User: The target is lipooligosaccharide sialyltransferase (LST) from Leptotrichia.

Target sequence: MQKALGENKNERNKKVVFLSQPLEEDESLTHKETVELYKKIFKNYNESDMLFKLHPRGIFTYKDEFPEMEIFTSKIPFQIFEYMGVYFDTVATIYSTAVWDIKNARKIDFFGTKVHPKLLAQFGNIEK

Starting minibinder: MEEFFREVYRELAKNGDVKEFIEFLKRLLKRTSDEEEKKEIEELIEAFEEDEEDAKIFRRIVLQ

The two are predicted to dock like this:
Amino acid sequence: MQKALGENKNERNKKVVFLSQPLEEDESLTHKETVELYKKIFKNYNESDMLFKLHPRGIFTYKDEFPEMEIFTSKIPFQIFEYMGVYFDTVATIYSTAVWDIKNARKIDFFGTKVHPKLLAQFGNIEK
Amino acid sequence: MEEFFREVYRELAKNGDVKEFIEFLKRLLKRTSDEEEKKEIEELIEAFEEDEEDAKIFRRIVLQ
């Protein structure tokens, strides 16, 4: 059965970019604590739609724990995507302040330091 | 800066060979005089030489 002419819409690739912070690398959280936190956060999304942008000081990619998530390890400034005309569905972060200048996302998901008591204790309450 | 990156976009769309794209960036760098633009191109070159998979991901994201 064929669709009516002129109504063929391409399915949109939705891309969620997670701007990571060096939680395990800075020993703010252990590996287990970091993975458990990311499991809680990433339940909001489809892993295959996610891009994990590694922090410039980041080392750990968590690919084994989130095998469908794409890892982007580049240190390029996120704003280069804006210069290239890229528009994301969602940019997500725990507490990166870089999100306040982002103009190329439909929405910003700012989780804040309240998502983990160790982050709240170390950094205080950071919320949008 | 956005007009500067229009040329980068056109080259990225032209072919999918990461090594050829990196060589394009190096040629662009040699003829670019603005220091901020040079810095951005240098960061792209360094990033994509360190991990060519990142260049493939970047291309896919930009061209989608």

Model: The structures and all effects on binding are a prediction model's presumably reasonable guesses, not measurements.

User: What does F5Y+I57M+Q64N do to the binder?

Model: This candidate is a poorer predicted binder than the start, which remains the template, the design that changes build on. Y5 adds the target's I80 to Y83 and M84, M57 reaches beyond F72 to E70 and I71, and N64 stays peripheral. However, the binder's E40 loses I80, and its D54 loses F72 and a hydrogen bond to the T73 backbone, which may offset those gains.

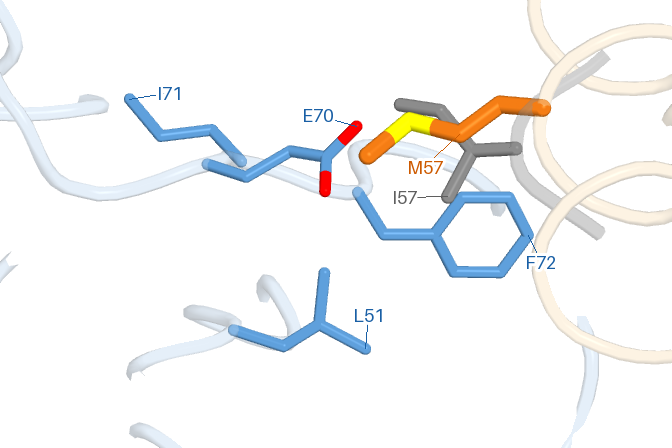
I57M near the target's E70, I71 and F72, with the old side chain gray, the new one orange and target residues blue. The close-ups each come from a single predicted structure, whose polar contacts are dashed; the text follows the consensus of the predictions, so the two can differ.

User: What about L44R+D54E?

Model: It is expected to be a much weaker binder, and has no reliable placement. In the template, L44 rests on the target's I76 and I80, while D54 hydrogen-bonds to T73 and S74. Arginine may bring charge into a greasy patch, and the longer glutamate may overshoot its partners.

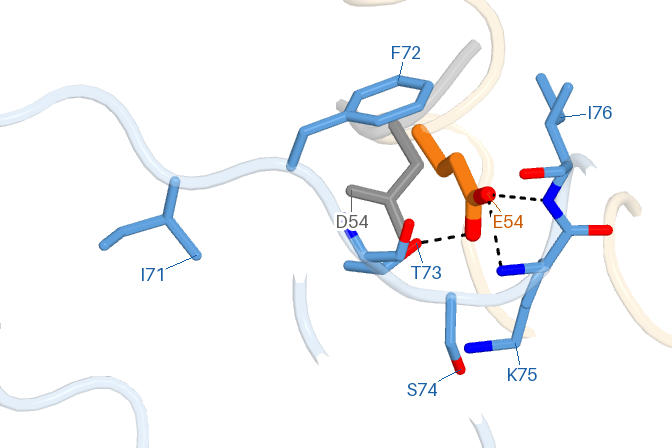
D54E beside the target's F72, T73 and S74.

User: And E43Y+L44I+F58Y?

Model: This underperforms badly in silico, leaving the binding mode uncertain. E43 lies against the target's P77, L44 against I76 and I80, and F58 among F72, I76, I80, F81 and M84. A hydroxyl in that nonpolar cluster could be costly, though the other changes may share the blame.

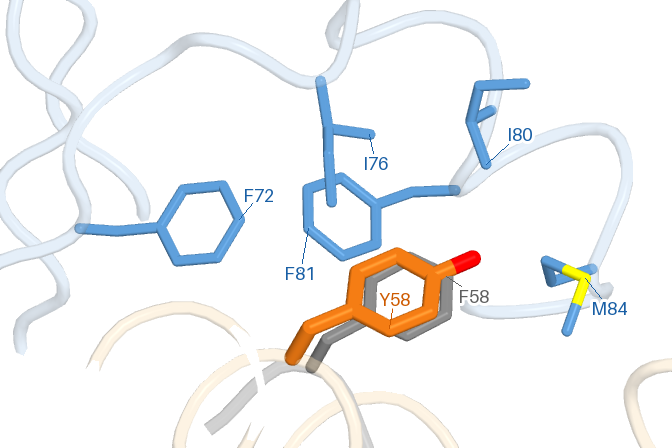
F58Y among the target's F72, I76, I80, F81 and M84.

User: How does E3P+F5Y+I57M fare?

Model: It is a better predicted binder and becomes the template. Y5 keeps the target's Y83 and M84, and M57 again spans E70 to F72. The binder's E2 gains a backbone hydrogen bond with Y83, M1 moves from Y83 to M84, and I61 picks up F72, although E40 loses I80 and D54 loses F72.

Only P3 and Q64 distinguish this from the first candidate. P3 makes no lasting target contact, but proline may steady the start of the first helix.

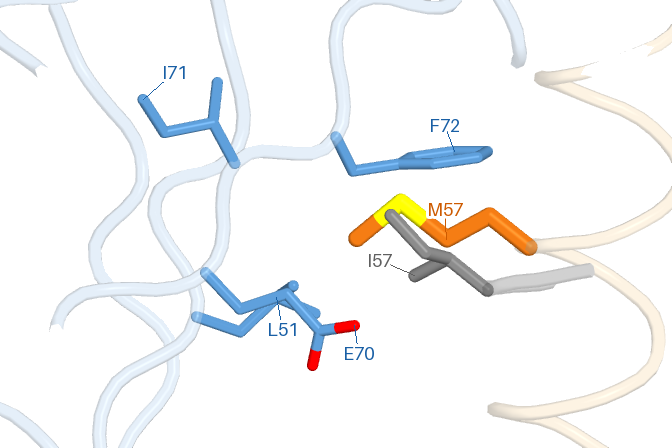
I57M alongside the target's E70, I71 and F72.

User: What happens with Y5H+L12A+D54T?

Model: Expect a far weaker binder, with no dependable pose. Histidine offers the target's Y83 and M84 less nonpolar surface, and threonine may not reproduce D54's hydrogen bond to T73. L12 only grazes M84, but could support the binder's fold.

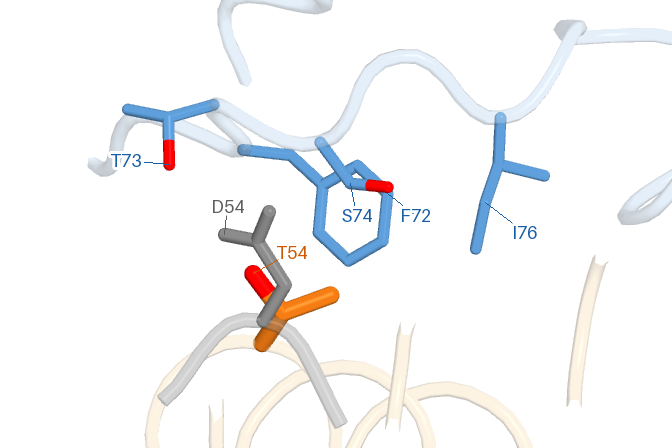
D54T next to the target's T73 and S74.

User: And L44F+F58L?

Model: The result is a much poorer predicted binder that cannot be placed with confidence. Both original residues touch the target's I76 and I80, and F58 also meets F72 and F81. The replacements remain hydrophobic, so shape probably matters here too.

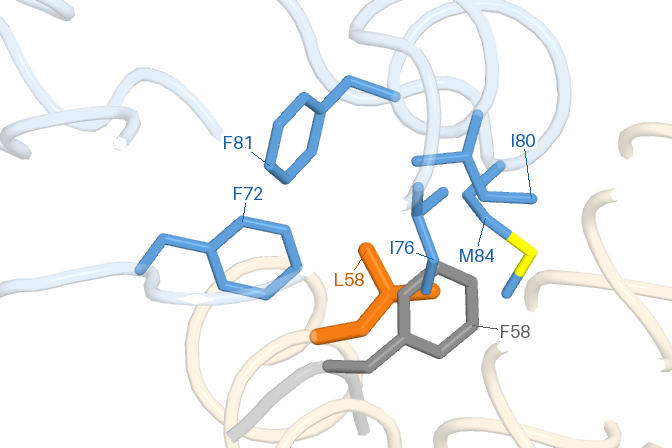
F58L facing the target's F72, I76, I80 and F81.

User: What does Y5I+M57W+I61V give?

Model: It underperforms the template by a wide margin in silico, and its position is unresolved. Y5 loses the ring that meets the target's Y83 and M84. Tryptophan may be too bulky along E70 to F72, and valine too short to fill I61's place against L51, F72 and F81.

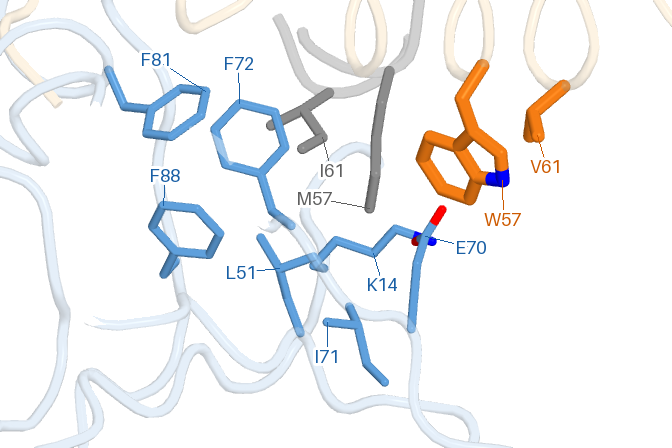
I61V+M57W laid onto the template's pose, near the target's L51, E70, F72 and F81.

User: How about V8S+R60K?

Model: This candidate is expected to be a much weaker binder, and no trustworthy complex emerges. Serine puts a polar group where V8 touches the target's M84. Lysine keeps the charge of R60, but may not match its salt bridge to the target's E70.

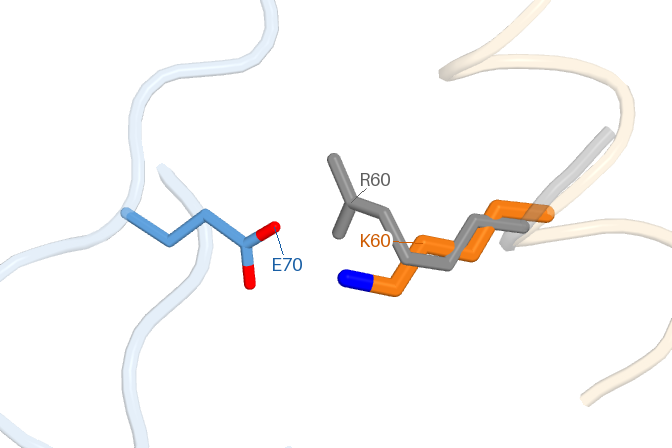
R60K opposite the target's E70.

User: And E2P+Y5F+M57Y?

Model: It is a far poorer predicted binder, with its docking in doubt. Proline may disturb E2's backbone hydrogen bond to the target's Y83, and a rigid tyrosine may fit E70 to F72 less well than methionine. F5 restores the starting residue, which did touch Y83 and M84.

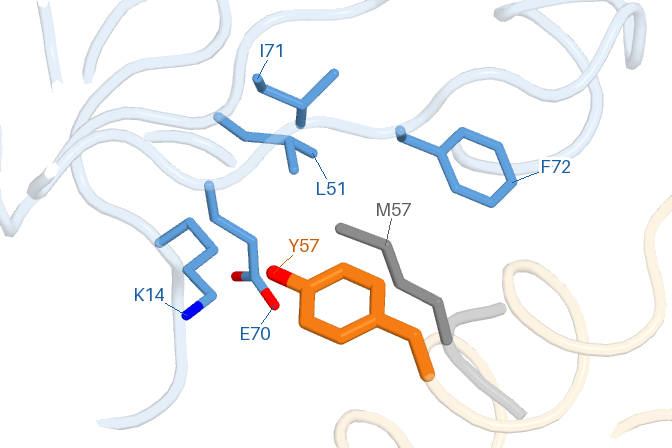
M57Y laid onto the template's pose, by the target's E70, I71 and F72.

User: What comes of V8F+L44F+E50P?

Model: It underperforms heavily in silico. The pose shifts, and neither phenylalanine holds its predecessor's target contacts, M84 for V8 and I76 and I80 for L44. The binder's M1 and E2 also let go. The rings may crowd the interface, while proline could distort the third helix, where E50 only brushes the target's K75.

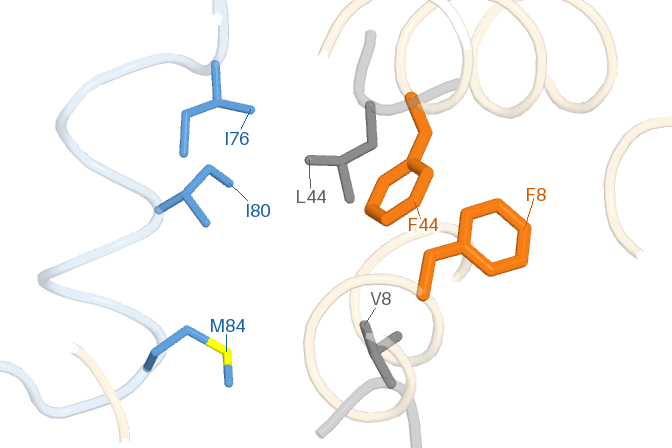
V8F+L44F with the target's I76, I80 and M84.

User: What about E2P+L44M?

Model: This is expected to be a weaker binder. P2 still touches the target's Y83 but loses the backbone hydrogen bond, plausibly because proline has no amide hydrogen. M44 keeps I80 but loses I76. Elsewhere, the binder's E40 leaves Y83, and I61 trades F72 for V86.

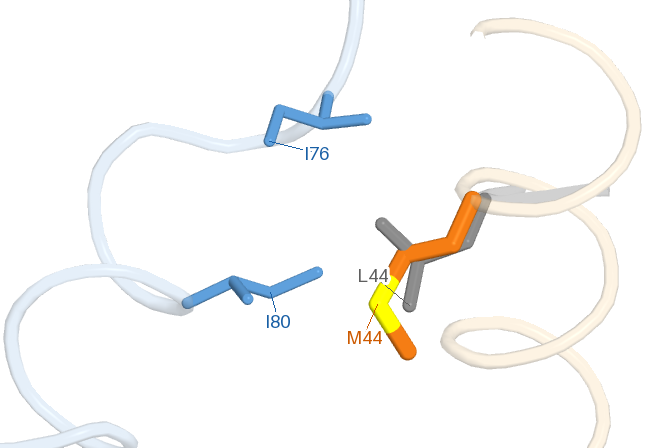
L44M near the target's I76 and I80.

User: And L12V+M57V+R60Y?

Model: The candidate is a poorer predicted binder. V57 reaches only the target's F72, and Y60 exchanges the E70 salt bridge for a hydrogen bond and packing with K15. V12 has no consistent target contact. New packing by the binder's Y5, F58 and I61 apparently does not make up for the losses around E70.

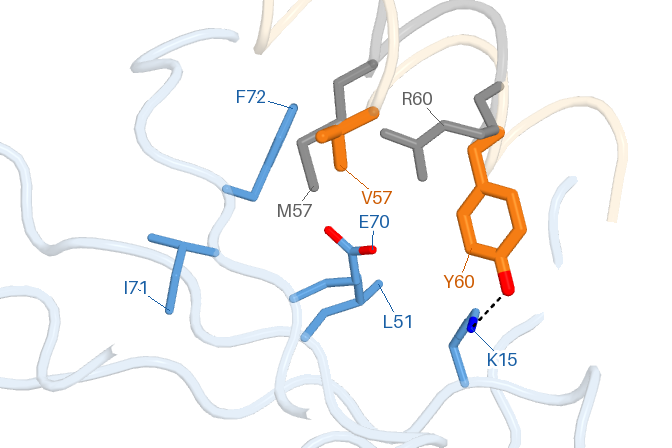
M57V+R60Y near the target's K15, E70 and F72.

User: How does M1L+V8I+E43L do?

Model: In silico, it underperforms the template. I8 and L43 keep their target partners, M84 and P77, but L1 only skims M84, where methionine packed. The binder's I61 also swaps F72 for V86. Either loss could contribute.

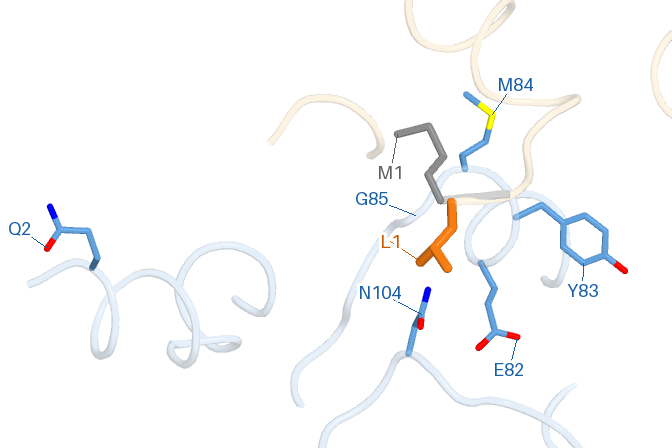
M1L beside the target's Y83, M84 and G85.

User: What about E2D+E40K?

Model: It is expected to be a weaker binder. Both residues still touch the target's Y83, D2 keeps the backbone hydrogen bond, and the binder's D54 even gains one to S74. The contacts do not explain the decline.

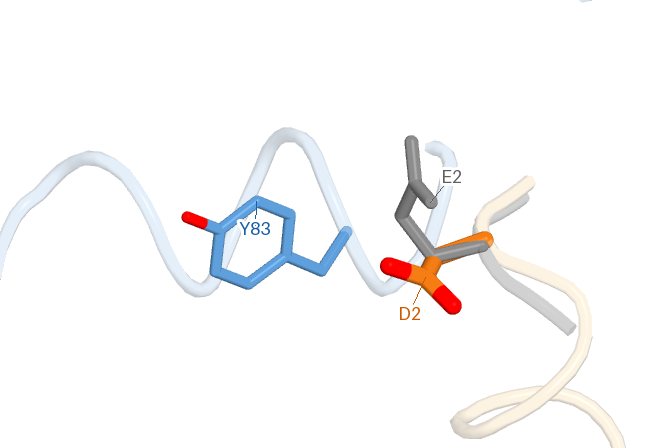
E2D next to the target's Y83.

User: And Y9M+F48L+I61V?

Model: This is a much poorer predicted binder, lacking a credible pose. Y9 loses the ring that lies on the target's M84, and valine again shortens the side chain facing L51, F72 and F81. F48 has no regular target contact, so any effect there may act through the binder's fold.

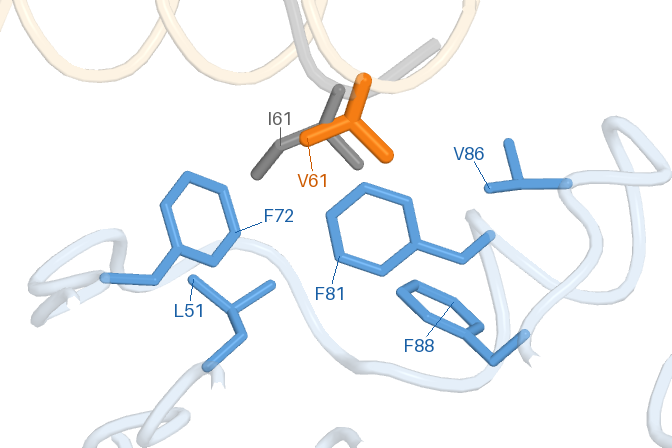
I61V facing the target's L51, F72 and F81.

User: What does M1Q+R60Y do?

Model: It underperforms sharply in silico. Q1 leaves the target's M84, and the neighboring E2 loses Y83. Y60 forfeits the salt bridge and only grazes K15 and E70, while M57 loses I71. Both ends of the binder seem to loosen.

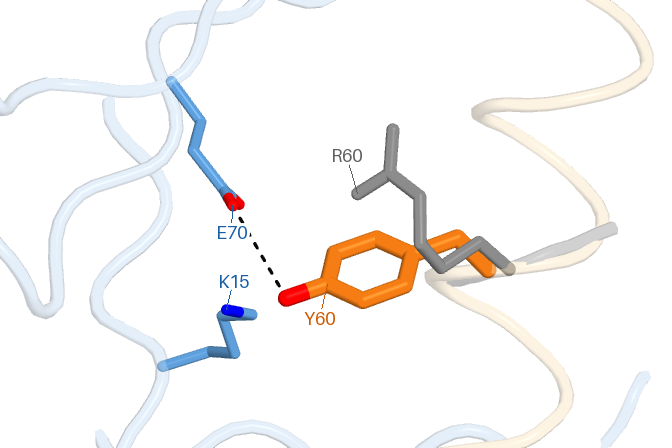
R60Y with the target's K15 and E70.

User: How about E50P+D54T?

Model: The expectation is a far weaker binder, with no settled placement. E50 hardly meets the target's K75, but proline could disrupt its helix, and threonine may lose D54's hydrogen bond to T73. Each change has already appeared in a much poorer predicted binder, but neither alone.

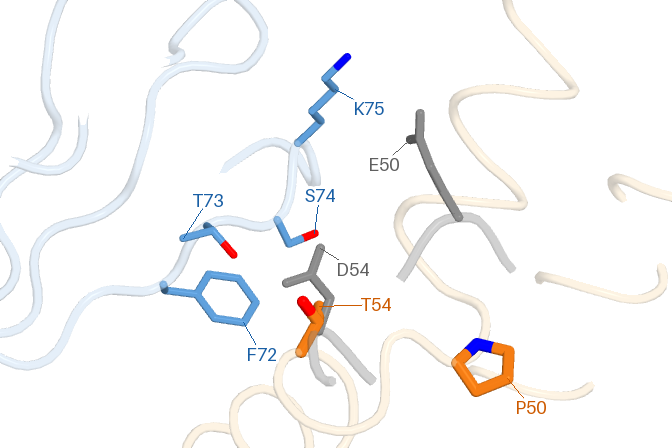
E50P+D54T near the target's T73, S74 and K75.

User: And A47S+Q64N?

Model: This candidate outperforms the template in silico and replaces it. A47, in the third helix, only brushes the target's S74 and I76, whereas serine's hydroxyl hydrogen-bonds to S74. The binder's Y5 and E40 gain I80, and F58 gains M84. N64, like Q64, just skims the target's R12 and N13, so serine is the likelier contributor, though it is not tested alone.

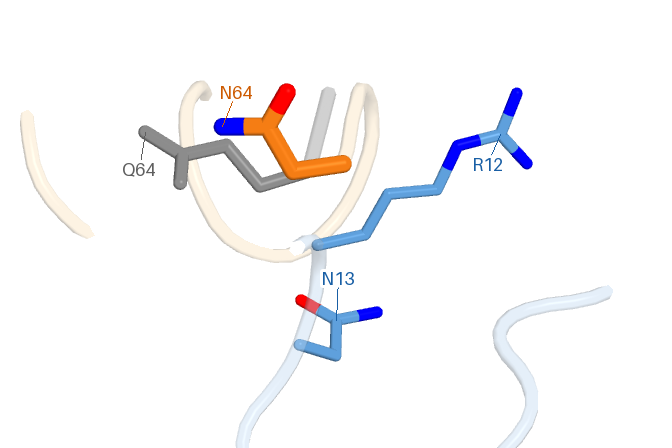
Q64N near the target's R12 and N13.

User: Which design is best overall?

Model: That last candidate, which carries E3P+F5Y+A47S+I57M+Q64N. It is a far better predicted binder than the start, and its interface is modelled with confidence.

Final sequence: MEPFYREVYRELAKNGDVKEFIEFLKRLLKRTSDEEEKKEIEELIESFEEDEEDAKMFRRIVLN

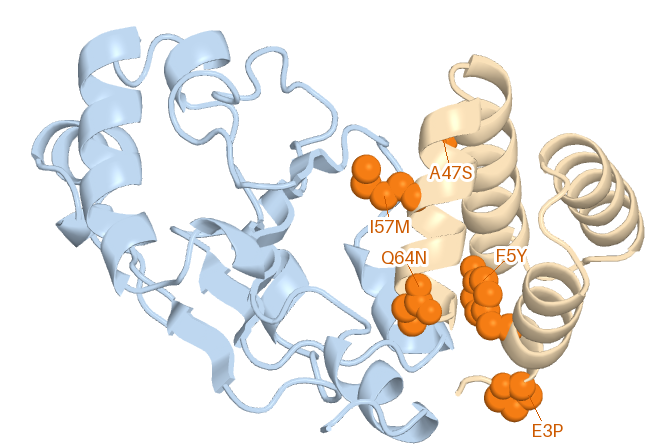
The whole final complex, with the target pale blue, the binder pale orange and side chains that differ from the start as orange spheres.

User: What does this target want from a binder?

Model: The predictions favor well-fitted nonpolar side chains over the target's F72, I76, I80, F81 and M84. The binder's L44, F58 and I61 form the center, with V62 alongside. M1, Y5, V8 and Y9 gather around M84, and flexible M57 follows the strand from E70 to F72.

At the rim, they favor R60 for a salt bridge to the target's E70, short polar D54 and S47 for hydrogen bonds to T73 and S74, and a backbone at binder position 2 that can bond to Y83. Proline is accommodated at position 3.

They disfavor replacing the binder's L44, D54, F58 or R60, shortening I61, putting large rings at 57, and placing proline at 2 or 50. Since every candidate combines changes, these preferences are inferences rather than isolated effects.